# Interface mutants of a minibinder against a Bacillota metal-dependent hydrolase

The surface that the binder covered on its target, a metal-dependent hydrolase from Bacillota, combined a helical stretch with a neighbouring strand and loops. The helical stretch presented leucine and proline side chains flanked by acidic residues, while the strand and an adjoining loop carried aspartates. No assay was performed, and all structures and effects on binding described here were computed.

Target sequence: MLDNIEVLYHSCIKINKEKIIYIDPYHIDKNYNDADIIFITHDHYDHYSEDDIDKVRKFNSIFVIPDDLLPKLLEKGINQENIFTLDSGDTEIIDGIKVEAVPAYNTNKPFHPKENNWLGYIIEIKGVRYYIAGDTDITEENKKVKCDVAFVPVGGTYTMDFKEAAQLINIIKPKFAIPVHYGSVVGSKQDATDFIKLLYPTIKGINLINQ

Starting binder sequence (94 residues): SEEVRRARERLERNIDRLARYLNPDFTREDFIDALETIARTGEPSARAAEGVTSPEGRRRLARPLGGELRHVQRLERQLREAIARARERGESTR

Folding the sequences together gives this model.
Amino acid sequence: MLDNIEVLYHSCIKINKEKIIYIDPYHIDKNYNDADIIFITHDHYDHYSEDDIDKVRKFNSIFVIPDDLLPKLLEKGINQENIFTLDSGDTEIIDGIKVEAVPAYNTNKPFHPKENNWLGYIIEIKGVRYYIAGDTDITEENKKVKCDVAFVPVGGTYTMDFKEAAQLINIIKPKFAIPVHYGSVVGSKQDATDFIKLLYPTIKGINLINQ
Amino acid sequence: SEEVRRARERLERNIDRLARYLNPDFTREDFIDALETIARTGEPSARAAEGVTSPEGRRRLARPLGGELRHVQRLERQLREAIARARERGESTR
């Protein structure tokens, strides 16, 4: 389930399986230009970085985004035929990959308002469901997520802290839970350790960040 | 129907967002007029350009907005299709 999956930096996830998939490219260390599909959760600088996108994209890379990023990608010169916009609750097959859009928002913080319609994603590969939460608190929608692997923010301040993230994971009960969004912009490596300690014994918490 | 409601809300959000992207002072009617002018001529109306003071707003109006227009048109078609499906099922089109 976790083979060929990396958390490269912060919330940047690379999945190298049937397709080469990046989520929220950020602090990419060299020009890979290998992405088949690029998911962006929202427009904040630590998730939408035009320079880092250029390091992973090919001329025909597919983008999967919330609606509000469409003008930005068009201004960047991305061919609209390679851009897929999703709304909360959408399920689509994109480049042969089943994708579900899950809303990502704060319930008691102002940084990710629900009305911005920003997203997390469920990506299904060979029957395995990978939930990338995006920048979110616990919500009515994400408490209902069914997944095998979940990537959740633990850094606090703008998103769930490690306690809240553990609460969500213990509700949805994936097989694997992977902390993200820590140790750079917000939070620390200790947040990942503390998150893992709070998980039910049946859930395997794994820190994948390359640092 | 929930499908119609979702499609309508998504369309309205994107119309409002694009209107504010072009000119924060636009009414919905101003934006519809601008879209119709762009569809007819390929250029925004002089009214769409009126009152835009930010460098970003002026730059955006100078750029072809065909992709943004096609997105709104696609969402409008999705709403029409949702309404048609709701009518076939005897459901509310609200």
């Amino acid at each position: 389930m976790l083979d060929n999956i990396e958390v490269l930096y912060h919330s940047c996830i690379k999945i190298n399986k049937e397709k080469i998939i990046y989520i929220d490219p950020y602090h990419i260390d060299k020009n890979y230009n290998d992405a088949d599909i690029i998911f962006i959760t929202h427009d904040h600088y630590d998730h939408y970085s035009e320079d880092d996108i250029d390091k992973v994209r090919k001329f025909n890379s597919i983008f999967v985004i919330p609606d509000d990023l469409l003008p930005k990608l068009l201004e960047k010169g991305i061919n609209q035929e390679n851009i897929f916009t999703l709304d909360s609750g959408d399920t689509e097959i994109i480049d042969g990959i089943k994708v579900e859009a899950v809303p990502a928002y704060n319930t008691n913080k102002p940084f990710h308002p629900k009305e911005n319609n920003w997203l997390g994603y469920i990506i299904e590969i060979k029957g395995v469901r990978y939930y990338i939460a995006g920048d979110t608190d616990i919500t009515e929608e994400n408490k209902k997520v069914k997944c095998d692997v979940a990537f959740v923010p633990v850094g606090g301040t703008y998103t769930m802290d490690f306690k809240e993230a553990a609460q969500l994971i213990n509700i949805i009960k994936p097989k694997f839970a992977i902390p993200v969004h820590y140790g750079s912009v917000v939070g620390s490596k200790q947040d990942a350790t503390d998150f893992i300690k709070l998980l039910y014994p049946t859930i395997k918490g794994i820190n994948l960040i390359n640092q | 129907s929930e499908e119609v409601r979702r499609a309508r809300e998504r369309l309205e959000r994107n119309i409002d967002r694009l209107a504010r992207y072009l000119n924060p002072d636009f009414t919905r009617e101003d934006f519809i007029d601008a879209l119709e002018t762009i569809a007819r001529t390929g250029e925004p109306s002089a009214r769409a350009a009126e009152g835009v003071t930010s460098p970003e707003g002026r730059r955006r109006l100078a750029r072809p907005l065909g992709g943004e227009l096609r997105h709104v048109q696609r969402l409008e078609r999705q709403l029409r299709e949702a309404i048609a499906r709701a009518r076939e099922r005897g459901e509310s089109t609200r």

The binder met this surface with helices 1 and 3. Helix 1 ran from an acidic patch on the target (D67, D87 and D90) to target P71 and E75, while helix 3 lay against target L70, L74, Q80 and T85. Each mutant was made from, and compared with, the parent sequence, meaning the best design up to that point.

## The target helix and the region around target D67

In the comparison of binder mutation E68->L with the parent sequence, the predicted advantage in binding went to the mutant. The glutamate on binder helix 3 had rested against target L74, whereas leucine reached L70 and P71 as well, although binder R63 lost its contact with target E75. A hydrocarbon side chain presumably suited this nonpolar patch better than a carboxylate, which is costly to remove from water. The mutation was carried forward.

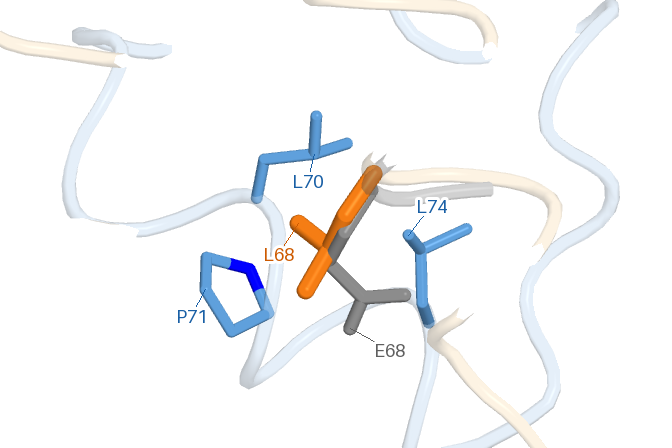
Binder mutation E68->L, with the old side chain in gray, the new one in orange, and target L70, P71 and L74 in blue. Here and below, any dashes link polar atoms that lie close in one sampled model; some don't hold up in repeat predictions, and the text doesn't count them.

Mutant N14->Y had a computed affinity far below that of the parent sequence. Binder N14, on helix 1, had lain against target D67 and hydrogen-bonded to it. With tyrosine there, the binder could not be placed reliably, possibly because the ring was too large for the site. Asparagine was retained.

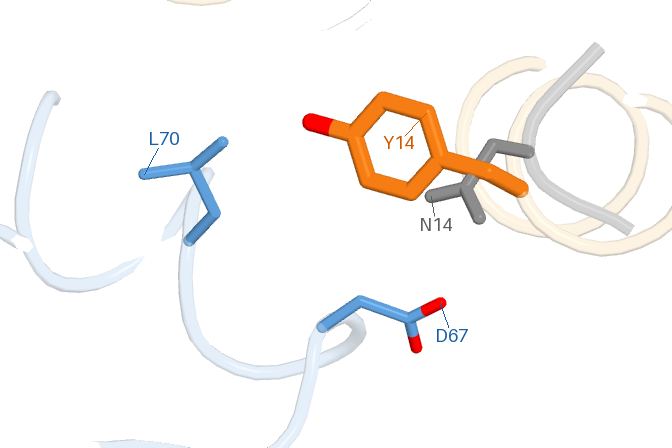
Binder mutation N14->Y beside target D67 and L70.

For R10->L, the modelled verdict on binding was strongly unfavorable. Binder R10, on helix 1, had formed salt bridges with target D67 and D90, hydrogen-bonded to the backbone and side chain of T85, and leaned on D87. Leucine could supply none of the polar interactions, which probably explained why no dependable binding mode emerged.

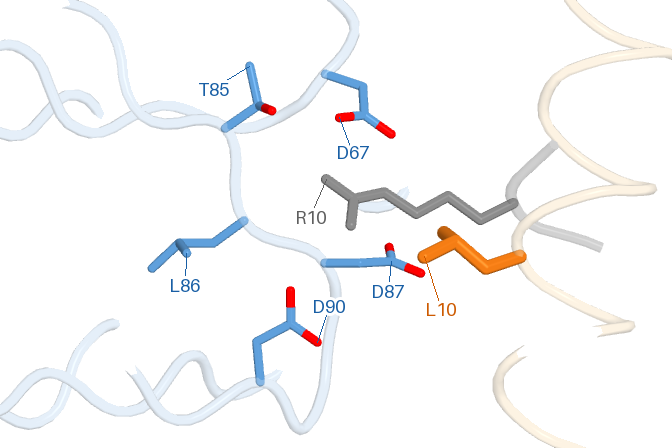
Binder mutation R10->L, superimposed on the parent pose, with target D67, T85, D87 and D90.

The binder carrying both N14->R and H71->E was expected to bind much less avidly than the parent sequence. Both original residues had hydrogen-bonded to target D67, and H71, on helix 3, had also touched target L70 and T85. The mutant had no well-defined position on the target. Crowding by arginine and repulsion between glutamate and D67 were both plausible, but their effects could not be separated.

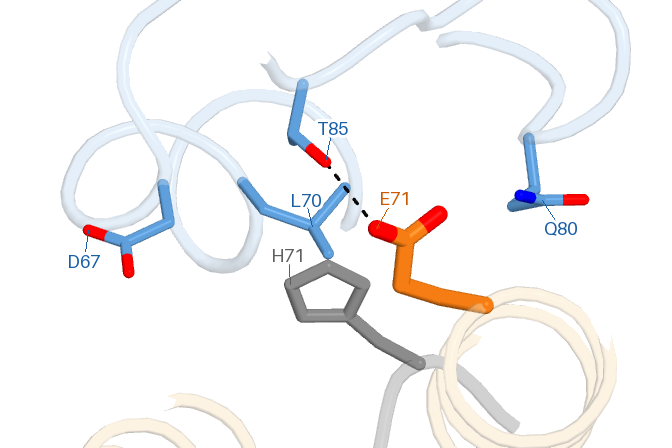
Binder mutation H71->E with target D67, L70, Q80 and T85.

The prediction for R17->M was that, if it were made, binding would be greatly improved. Arginine on helix 1 had lain against target D68 without forming a salt bridge, and methionine covered both D67 and D68. Nearby, binder L18 gained contact with target P71, and binder Y21 with target K72, although the hydrogen bonds from binder R10 to the target T85 side chain and from binder H71 to target D67 were lost. The flexible, uncharged side chain may have let this part of the helix settle more closely. The mutant became the parent sequence.

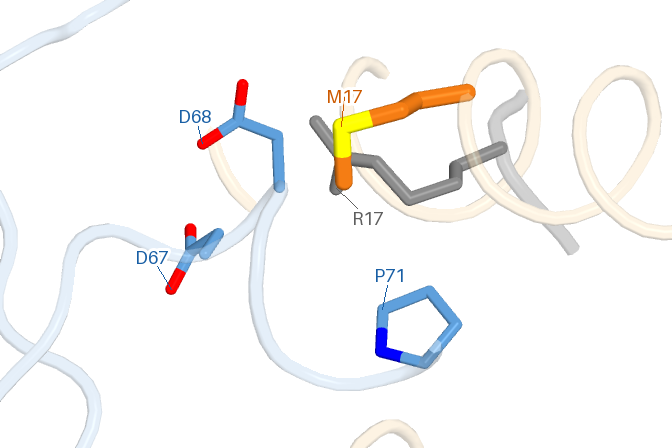
Binder mutation R17->M with target D67, D68 and P71.

## In and around the contacts with target P71 and L74

With Y21->E set against the parent sequence, the parent held a large predicted advantage. The tyrosine on helix 1 had spread across target P71, K72 and E75 and hydrogen-bonded to E75. Glutamate removed the aromatic surface and put a negative charge where it would face E75, and either change could have accounted for the lack of a reliable modelled complex.

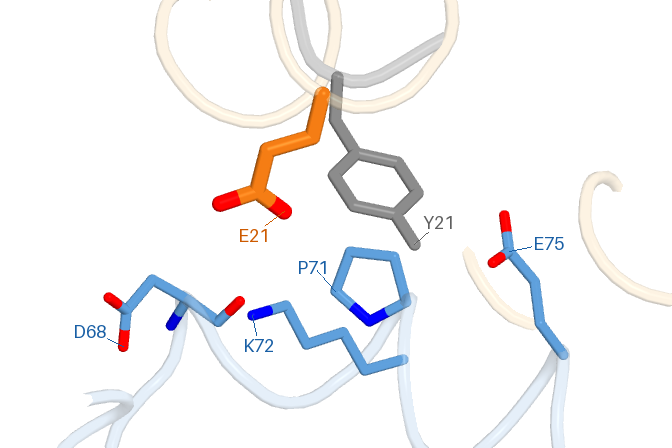
Binder mutation Y21->E, superimposed on the parent pose, with target D68, P71, K72 and E75.

In mutant A19->R, predicted affinity decreased relative to the parent sequence. Neither residue at this helix 1 position made a persistent contact with the target. Binder Y21 lost its contact with target K72, which hinted at an indirect effect, but the contacts gave no clear explanation.

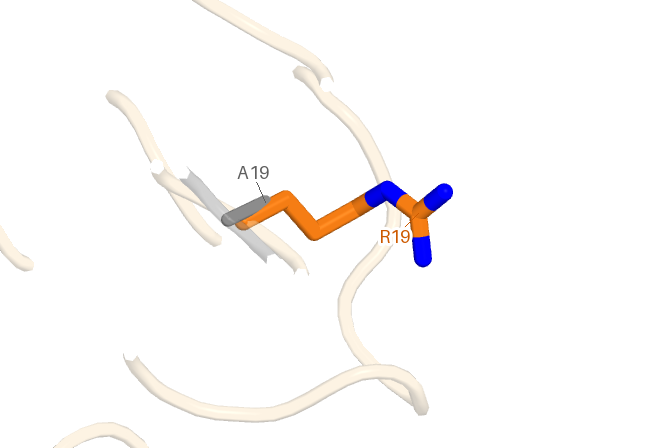
Binder mutation A19->R, with no target residue near enough to be drawn.

The computed verdict on the reversion L68->E was unfavorable. Glutamate kept the contact with target L74 but gave up L70 and P71. Among other adjustments, binder M17 exchanged target D67 for P71, and binder R60 gained a salt bridge with target E75. That ion pair evidently did not compensate, which supported a preference for a nonpolar residue at position 68. Leucine stayed.

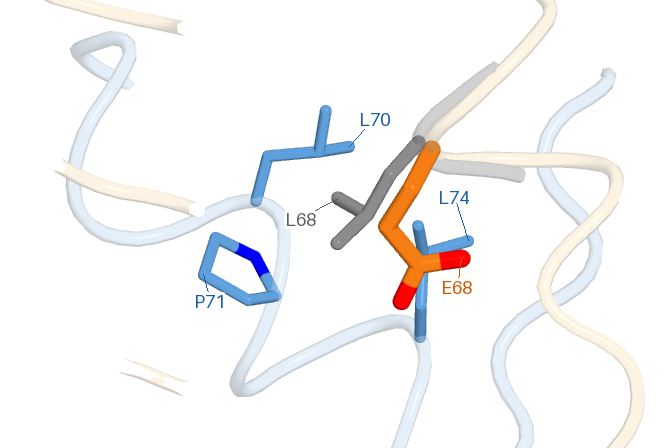
Binder mutation L68->E with target L70, P71 and L74.

With R6->K and P64->L together, the binder was expected to bind far more avidly than the parent sequence. On helix 1, lysine preserved the arginine's salt bridge with target D90 and its hydrogen bond to the S88 backbone, and added a salt bridge with D87. On helix 3, leucine kept the proline's contacts with target L74 and E75 and extended to P71, while binder L68 withdrew from target L70 and L74. Better charge pairing, more nonpolar contact or the removal of a helical proline might each have contributed, and neither mutation was tested alone. Both were carried forward.

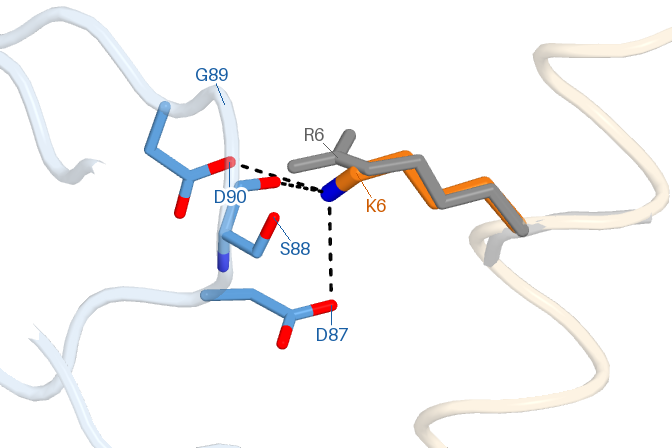
Binder mutation R6->K with target D87, S88, G89 and D90.

## The edges of the binding surface

Had K6->E been made, binding would probably have been severely compromised, according to the model. The lysine had paired with target D87 and D90 and donated a hydrogen bond to the S88 backbone. No credible complex was obtained with glutamate, most likely because these aspartates repelled its negative charge.

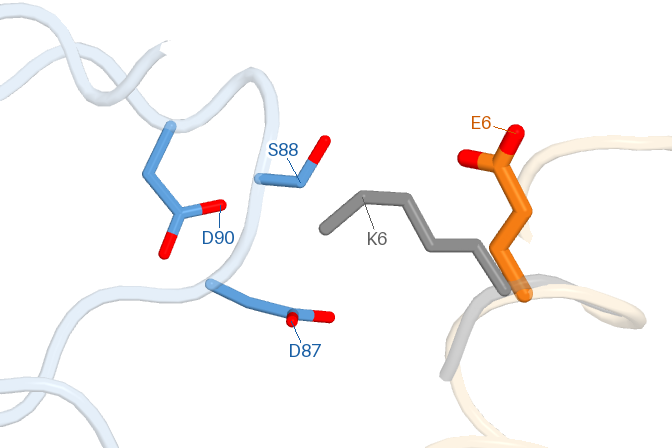
Binder mutation K6->E, superimposed on the parent pose, with target D87, S88 and D90.

G67->A versus the parent sequence ended in a predicted tie. The backbone hydrogen bond from this helix 3 position to target Q80 persisted, and the added methyl group touched target L74, while binder L68 lost contact with target P71. The gain and loss may have offset each other, and glycine was kept.

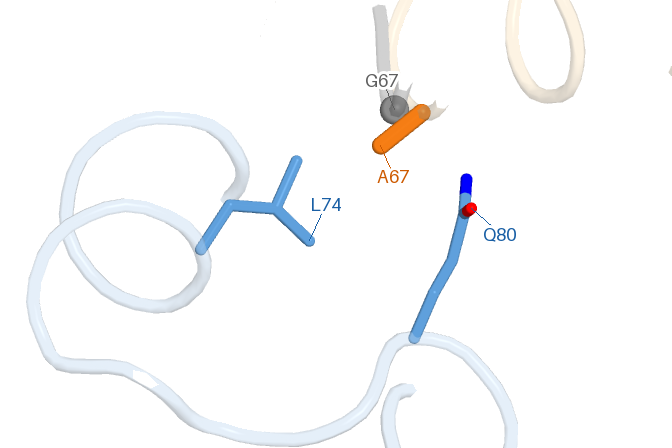
Binder mutation G67->A with target L74 and Q80.

For the double mutant R10->M and R74->H, modelled affinity fell far below that of the parent sequence. Binder R10 had bridged target D67 and D90, and both arginines had hydrogen-bonded to target T85, R74 doing so from helix 3. The mutant adopted a different pose, with M10 against target Y45 and H74 hydrogen-bonded to target Y26 and touching V185. Removing the arginines apparently released the binder from its original site, although the share of each mutation was unknown.

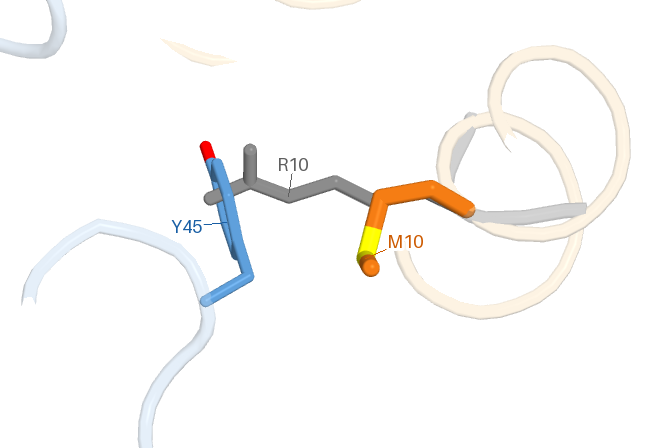
Binder mutation R10->M with target Y45, the parent binder being superimposed on the mutant pose.

When R20->E was combined with Y21->R, the predicted verdict was unfavorable. Position 20 on helix 1 had no lasting target contact before or after. The binder sat differently, and in place of the tyrosine's contacts with target P71, K72 and E75, arginine lay against L74 and hydrogen-bonded to its backbone. The result was consistent with a role for the aromatic ring, though an effect of E20 could not be excluded.

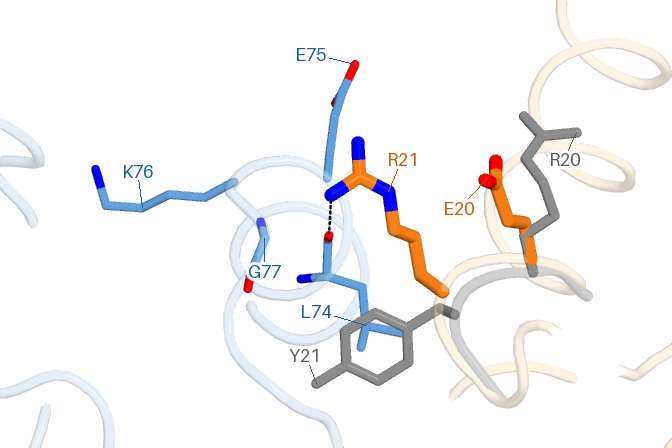
Binder mutations R20->E and Y21->R with target L74, E75, K76 and G77, the parent binder being superimposed on the mutant pose.

The binder with K6->M was expected to bind about as avidly as the parent sequence. Methionine only grazed target S88, and the lysine's salt bridges with D87 and D90 were gone. Taken with K6->E, this suggested that avoiding a negative charge here mattered more than supplying a positive one. Lysine remained in the parent sequence.

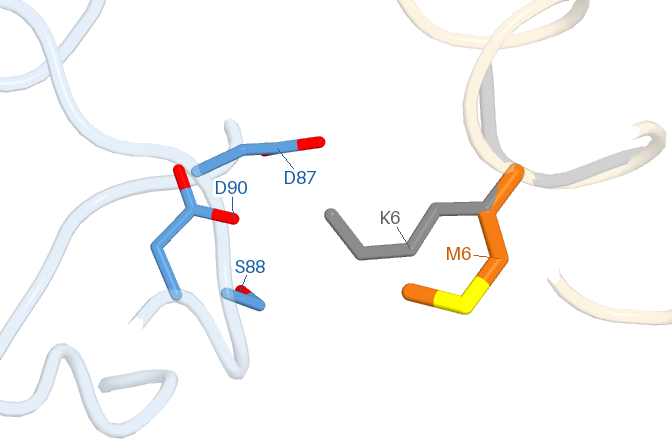
Binder mutation K6->M with target D87, S88 and D90.

## The middle of helix 1, facing target D67 and D87

The model indicated that N14->K, if introduced, would badly impair binding. Lysine still lay against target D67, replaced the asparagine's hydrogen bond with a salt bridge, and hydrogen-bonded to target T85. However, binder R10 lost its own salt bridge with D67, and binder K6 lost its links to target D87 and S88. The longer side chain appeared to compete with R10, so that an attractive new ion pair came at the expense of the existing network.

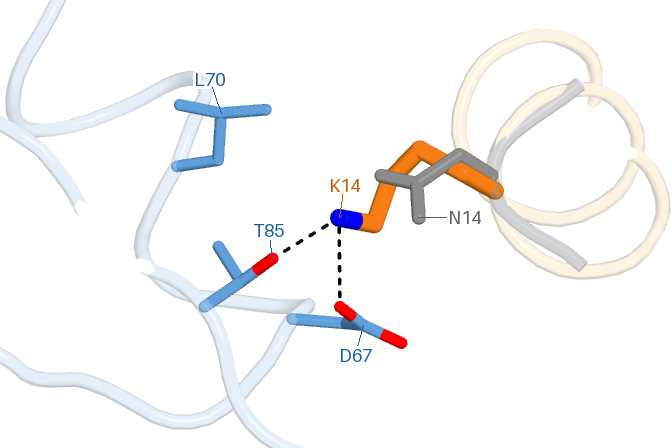
Binder mutation N14->K with target D67, L70 and T85, the parent binder being superimposed on the mutant pose.

Between R13->Y and the parent sequence, the computed advantage lay heavily with the parent. Binder R13 had formed a salt bridge with target D87 and rested against N117. Tyrosine instead hydrogen-bonded to target E75 in a shifted pose, in which binder K6 lost its salt bridges and binder R10 its hydrogen bond to the target T85 backbone. The arginine thus seemed to help align helix 1 with the acidic patch.

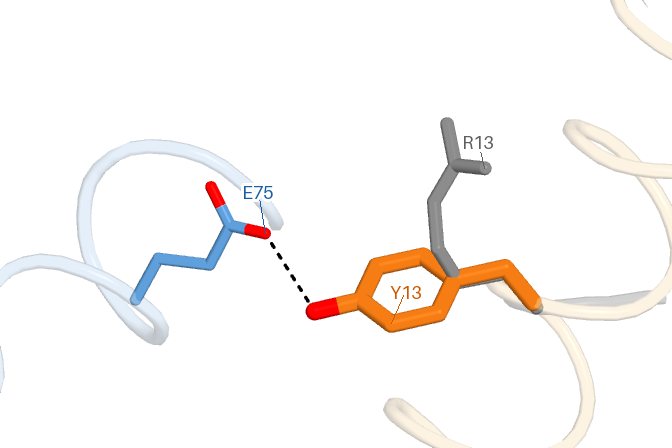
Binder mutation R13->Y with target E75, the parent binder being superimposed on the mutant pose.

Mutant N14->H showed a large decrease in predicted affinity relative to the parent sequence. Like asparagine, histidine touched target D67 and hydrogen-bonded to it. Binder R10 gained a hydrogen bond to target T85 and binder R13 a salt bridge with D67, while binder K6 lost its pairing with target D87. These contacts did not explain so large a decline, though a strained fit of the ring was possible.

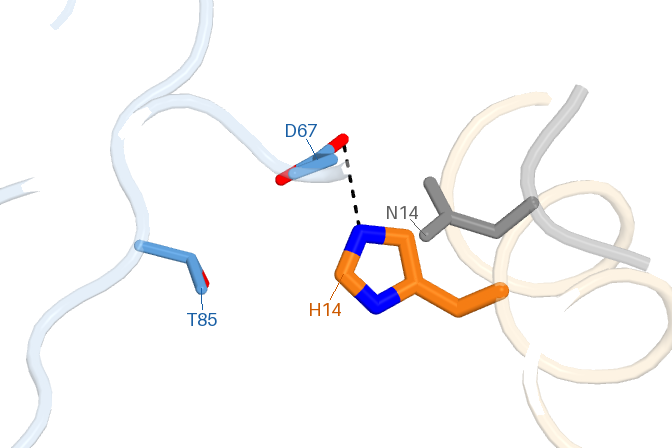
Binder mutation N14->H with target D67 and T85.

For R13->L, the predicted effect on binding was highly unfavorable. The arginine's salt bridge with target D87 and contact with N117 gave way to a complex that could not be modelled with confidence. As with tyrosine, loss of the long, positively charged side chain was the likely cause.

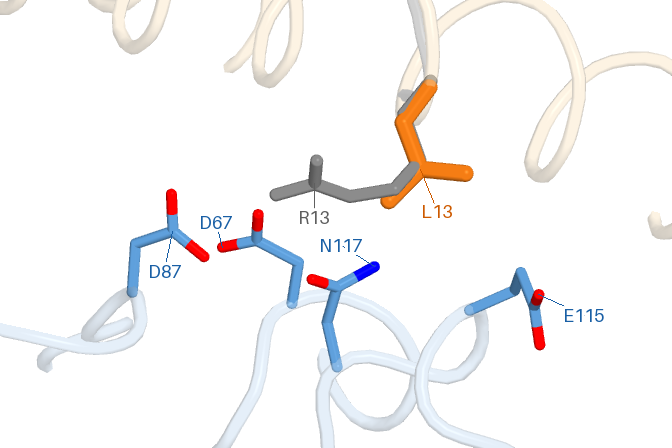
Binder mutation R13->L, superimposed on the parent pose, with target D67, D87, E115 and N117.

## The interface as a whole

The best design carried R6->K, R17->M, P64->L and E68->L. It was predicted to bind far better than the starting binder, and its interface was modelled with confidence.

Final binder sequence: SEEVRKARERLERNIDMLARYLNPDFTREDFIDALETIARTGEPSARAAEGVTSPEGRRRLARLLGGLLRHVQRLERQLREAIARARERGESTR

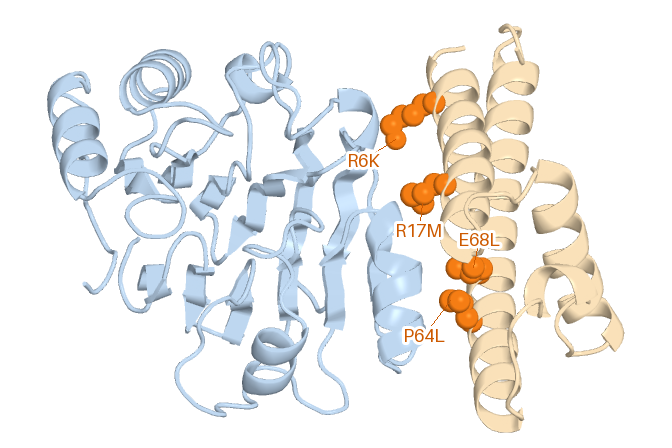
The final complex, with the target in pale blue, the binder in pale orange, and side chains that differ from the start as orange spheres.

Opposite the target's acidic patch (D67, D87 and D90), the predictions favored arginines at binder positions 10 and 13 and a compact asparagine at 14. Position 6 accepted lysine or methionine about equally. Along the target helix, they favored nonpolar or aromatic side chains: methionine at 17, tyrosine at 21, and leucine at 68 and 64, the last supported only in combination with R6->K. Position 67 tolerated glycine or alanine. Binder L18, R70, H71 and R74 completed the interface against target L70, P71, Q80 and T85, but none was varied alone.

The predictions argued against glutamate at binder positions 6, 21 and 68, against uncharged replacements for R10 or R13, against larger residues at 14, and against arginine at 19. Overall, they favored positive charge where it fitted the network around the target's aspartates, and close nonpolar packing over target P71 and L74.